User: The target is a phosphate ABC transporter substrate-binding protein from Trinickia: MLRAICAGAALALCASAGHAELVVVVSAKSPVSTLSADEVADIYLGRTSQLPGGARVVPIDLADDADRRASFYRIVCGKSAAQLRAYWSKLVFTGSGQPPREVADTEALKKLIASGTNAIGYIDSGQLDASVKAVLTLH

The starting minibinder, our first reference, is: SAELEAALALEGRLEELREISTPRDQRRARLPLRIYREHVARYRRTGSAQAEADLLVVFPVFREIMATFEARARARQ

All structures and binding outcomes here are computed predictions rather than measurements.

True or false: with Val57Met, the binder no longer binds as well as the reference.

Advisor: True, it is predicted to bind far less well. Val57, in the binder's third helix, rests against target Ala82 and Gln83. The mutant has no reliable placement on the target, perhaps because methionine is too long for that spot.

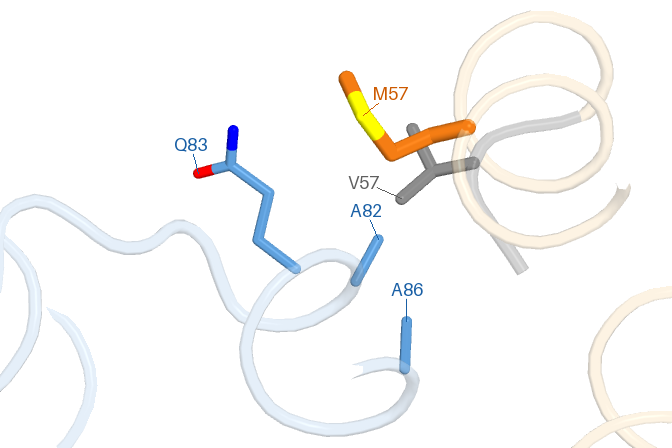
Val57Met near target Ala82, Gln83 and Ala86, with the old side chain gray, the new one orange and target residues blue. In every panel, a dashed line is a polar contact in that particular model; some don't hold up in repeat predictions, and the text doesn't count them.

User: Does Ala29Phe make the binder bind better?

Advisor: No, predicted binding is far worse. Ala29, in the binder's second helix, touches target Phe93. With phenylalanine, no convincing complex forms, suggesting room for a methyl group but not a second ring.

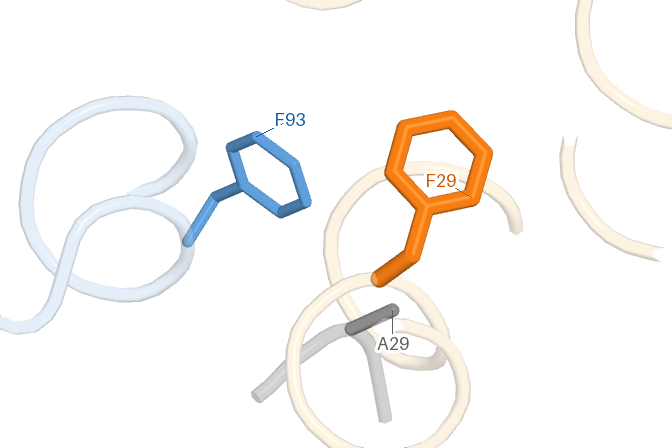
Ala29Phe beside target Phe93.

User: Should Ile65Tyr be avoided?

Advisor: Yes, modelled binding drops sharply. Binder Ile65 meets target Phe93 from helix 3, and the mutant's position is uncertain. Tyrosine's broad ring and polar hydroxyl may fit this nonpolar contact poorly.

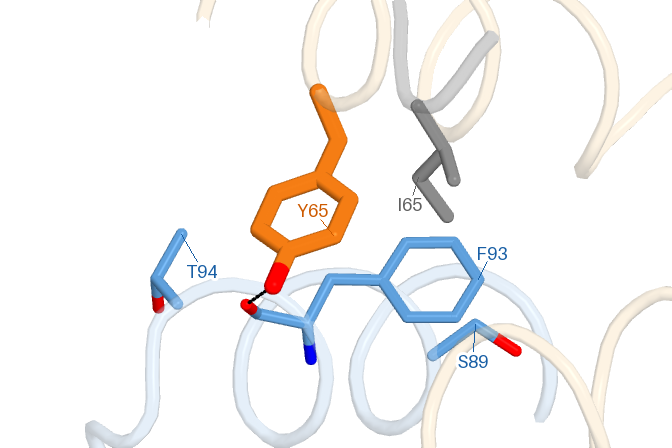
Ile65Tyr with target Ser89, Phe93 and Thr94.

User: Suppose Asp54Tyr were present. Would this become a poorer binder?

Advisor: Yes, a much poorer one in the prediction. Asp54, on binder helix 3, lies against target Ala82. The mutant finds no dependable binding arrangement, possibly because tyrosine is too bulky there.

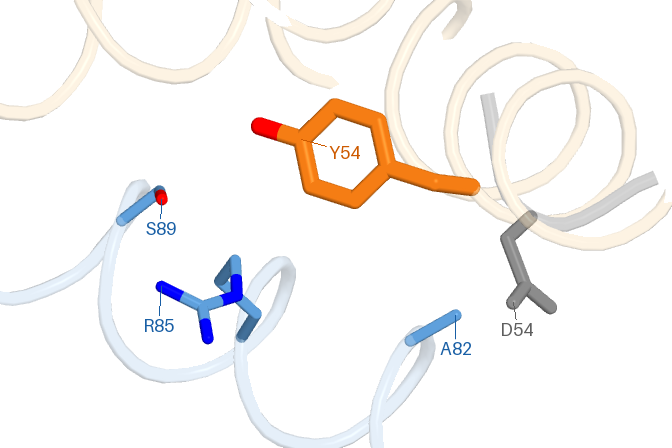
Asp54Tyr with target Ala82, Arg85 and Ser89.

User: Determine whether Thr68Phe retains, exceeds or falls short of the reference's binding.

Advisor: It is predicted to fall short. Thr68, on binder helix 3, also touches target Phe93. Two aromatic rings can stack, but this mutant has no well-defined bound position, so the compact threonine probably fits better.

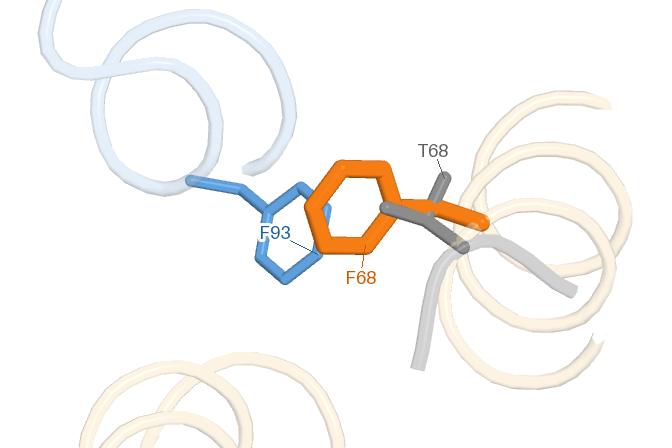
Thr68Phe beside target Phe93.

User: True or false: Pro32Ile binds less well than the reference.

Advisor: True, and the predicted loss is large. Pro32, in binder helix 2, nestles against target Ser89 and Val92, whereas the mutant cannot be placed with confidence. Proline's compact ring, or its influence on the helix's shape, may be needed.

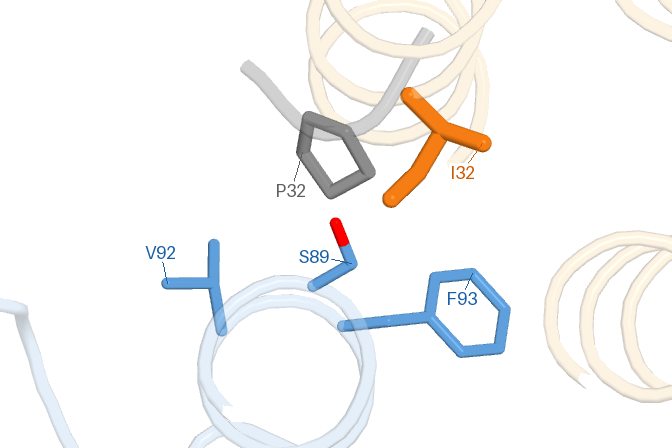
Pro32Ile laid onto the reference's pose, with target Ser89, Val92 and Phe93.

User: Does Leu31Ala improve binding?

Advisor: No, computed binding stays about the same. Leu31, on binder helix 2, only grazes target Val92, and alanine makes no lasting contact, so there seems little to lose. The reference keeps leucine.

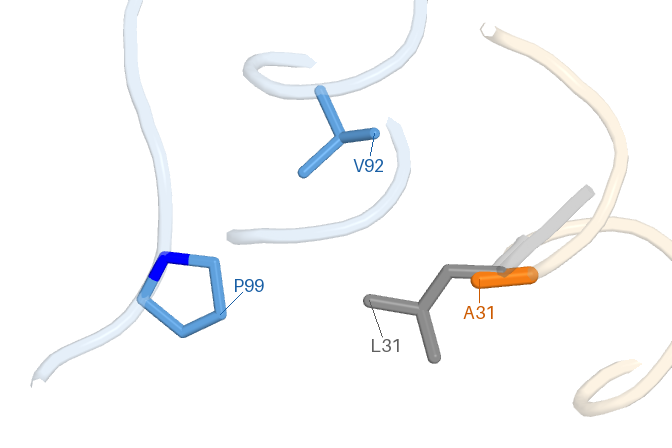
Leu31Ala with target Val92 and Pro99.

User: Should Thr68Tyr be avoided?

Advisor: Yes, binding is expected to drop. Threonine's contact with target Phe93 gives way to an uncertain complex. Phenylalanine does the same, which points to ring size more than to tyrosine's hydroxyl.

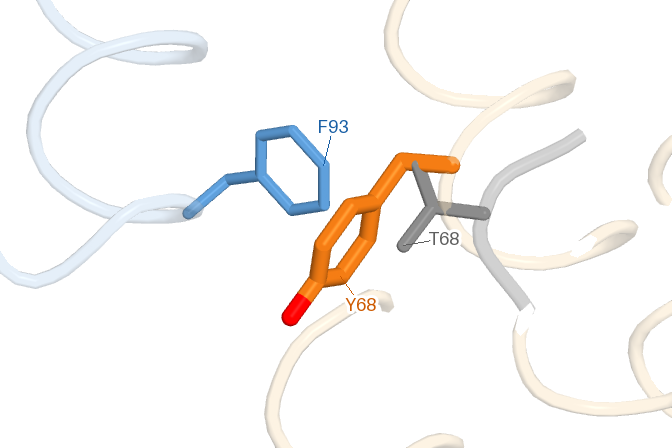
Thr68Tyr beside target Phe93.

User: Suppose the binder carried Met66Ala. Would it bind more poorly?

Advisor: No, it is predicted to bind far better, and this mutant becomes the reference. Neither side chain at this helix 3 position touches the target consistently. Elsewhere, binder Val58 gains contact with target Ala82, and binder Arg42 approaches the likewise positive target Arg85. These changes hardly explain so large a gain; removing bulk may let the binder's helices settle differently.

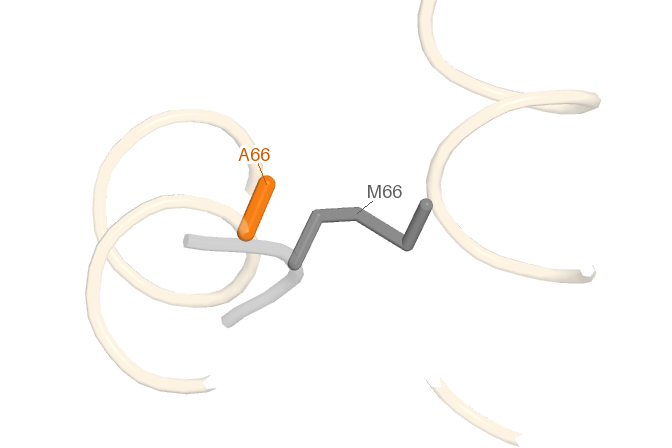
Met66Ala, with no target residue close enough to draw.

User: Does adding Ala29Leu retain, exceed or fall short of the new reference's binding?

Advisor: It falls far short in the prediction. Alanine fits against target Phe93, but leucine, like phenylalanine, leaves no trustworthy bound structure. Bulk seems to be the problem, whether aromatic or aliphatic.

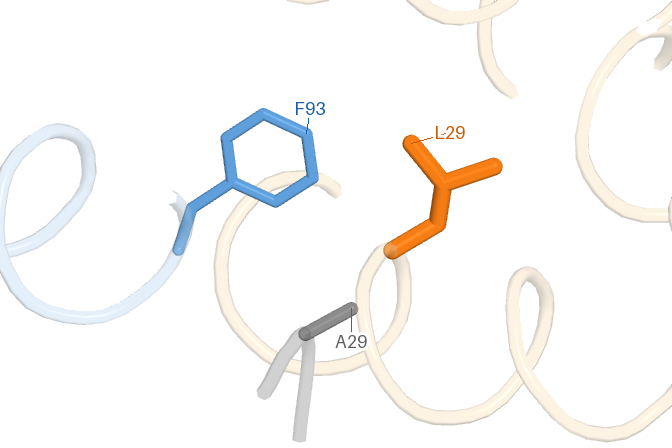
Ala29Leu beside target Phe93.

User: True or false: with Arg28Lys, binding no longer matches the reference's.

Advisor: True, modelled binding is weaker. Arg28, on binder helix 2, touches target Phe93 and the loop residue Gly95, while lysine keeps only Phe93. Both are positive, so arginine's reach and flat guanidinium group probably make the difference.

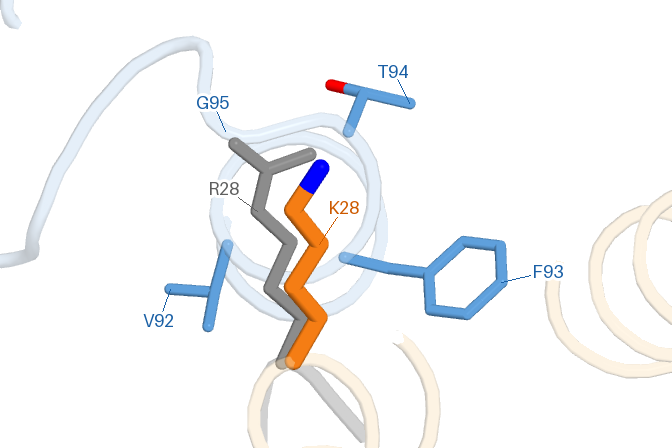
Arg28Lys with target Val92, Phe93, Thr94 and Gly95.

User: Does Phe69Leu make it bind better?

Advisor: Yes, predicted binding goes up, and the reference now carries Met66Ala/Phe69Leu. Both side chains meet target Phe93 from binder helix 3, but leucine may fit more comfortably while staying hydrophobic. Binder Arg42 also no longer sits near target Arg85, though that need not be the cause.

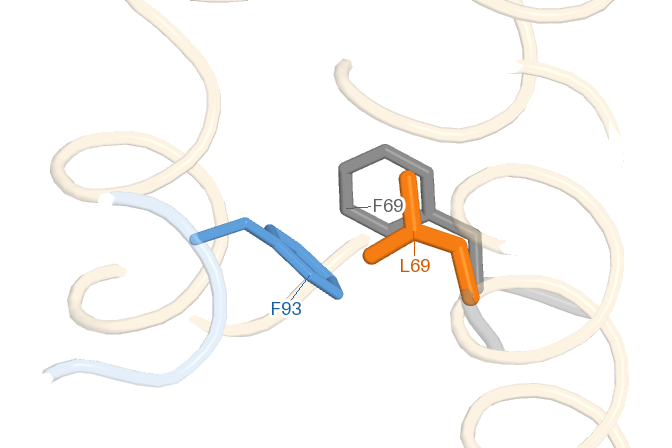
Phe69Leu beside target Phe93.

User: Should Asp54Ala be avoided?

Advisor: Not necessarily; it is predicted to be neutral, and the reference keeps aspartate. Contact with target Ala82 dwindles to a light touch, and binder Arg42 returns near target Arg85. Set beside the tyrosine mutant, this suggests that position 54 can spare its charge but cannot take a large ring.

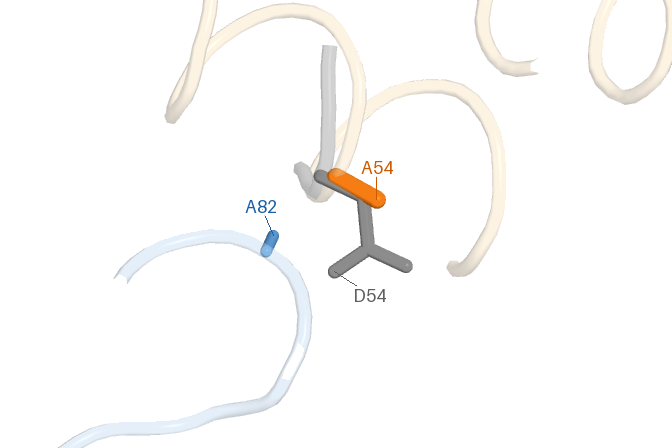
Asp54Ala beside target Ala82.

User: Suppose Pro32Leu were present. Would binding suffer?

Advisor: Yes, severely, according to the prediction. Leucine keeps target Ser89 but trades Val92 for Phe93. Binder Arg28 gains a hydrogen bond to the Phe93 backbone, while binder Ala29 and Val58 lose their respective contacts with target Phe93 and Ala86. As with isoleucine, replacing proline with something larger appears to upset the fit.

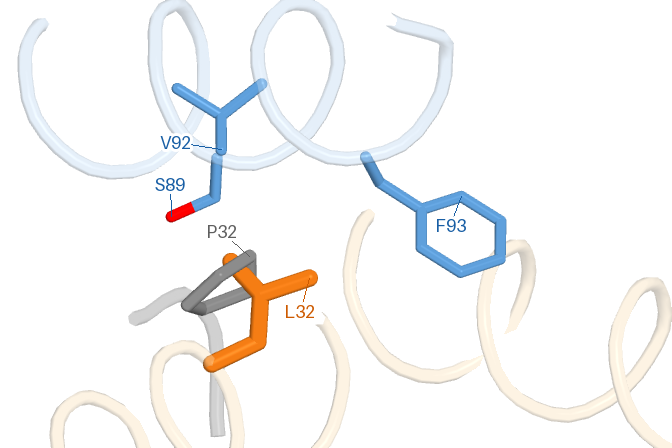
Pro32Leu with target Ser89, Val92 and Phe93.

User: Determine whether Phe59Trp matches, exceeds or falls short of the reference.

Advisor: Its computed binding falls far short. Neither residue at this helix 3 position has a persistent target contact, though binder Pro32 loses touch with target Val92. The contacts explain little; the larger ring may disturb the binder's own packing.

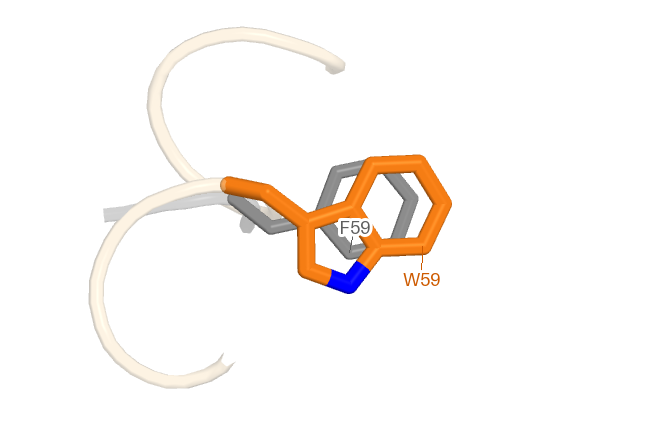
Phe59Trp, with no target residue close enough to draw.

User: True or false: Val61Leu binds less well than the reference.

Advisor: True, predicted binding is much weaker. Val61, on binder helix 3, sits against target Ala86 and Lys90, and the mutant has no reliable docking position. Leucine is also hydrophobic, so its extra length and different branching are the likely trouble.

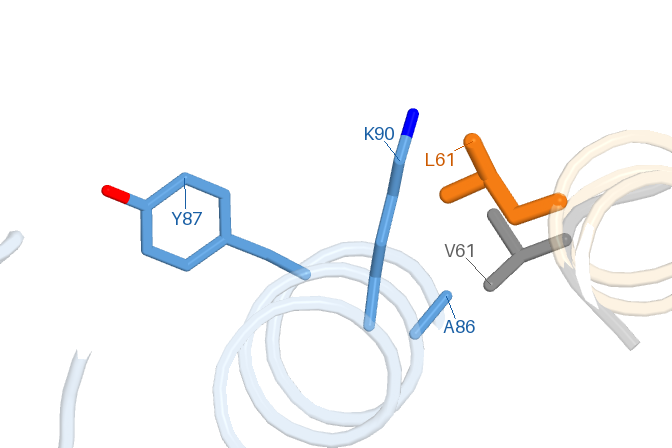
Val61Leu with target Ala86, Tyr87 and Lys90.

User: Does Phe62His improve binding?

Advisor: Yes, modelled binding rises, and this mutant becomes the reference. Phe62, on binder helix 3, simply leans on target Ser89, whereas histidine hydrogen-bonds to it, plausibly a better match for a polar serine. Binder Leu31 now lies against target Val92 and Pro99, which may also help. The gain comes even though binder Pro32 loses target Val92, binder Val58 loses target Ala86, and binder Arg42 again nears target Arg85.

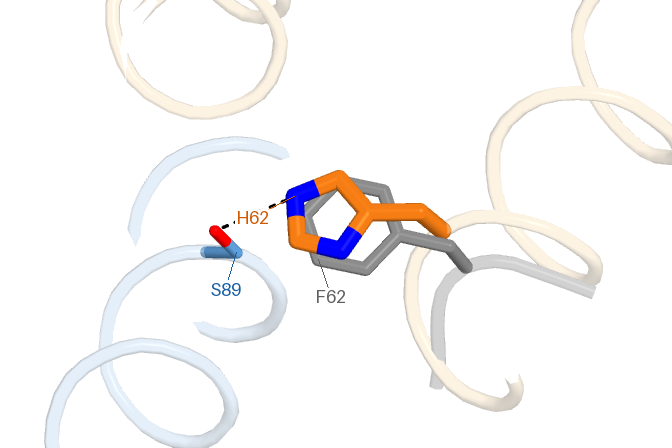
Phe62His beside target Ser89.

User: Which design is best overall?

Advisor: Phe62His/Met66Ala/Phe69Leu, which has a confidently modelled interface and is predicted to bind far better than the start: SAELEAALALEGRLEELREISTPRDQRRARLPLRIYREHVARYRRTGSAQAEADLLVVFPVHREIAATLEARARARQ

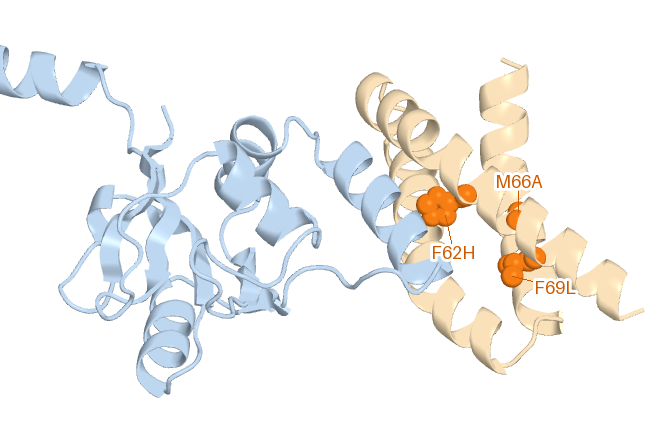
The final complex, with the target pale blue, the binder pale orange and the Phe62His/Met66Ala/Phe69Leu side chains as orange spheres.

User: What does this target want from a binder?

Advisor: The predictions favor two helices fitting closely along the target's helical stretch from Ala82 to Phe93. Around target Phe93, they favor a long arginine at binder position 28, a tiny alanine at 29, a compact threonine at 68, and aliphatic isoleucine and leucine at 65 and 69. At target Ser89, they favor binder Pro32 and a hydrogen-bonding His62. Short valines suit binder position 57, against target Ala82 and Gln83, and position 61, against target Ala86 and Lys90. Binder Ile35 and His39 cover target Arg85, though no mutant tests them.

Away from direct contact, alanine is favored over methionine at binder position 66, and phenylalanine over tryptophan at 59. The main thing to avoid is added bulk: every larger side chain tried at binder positions 29, 32, 54, 57, 59, 61, 65 and 68 lowers predicted binding.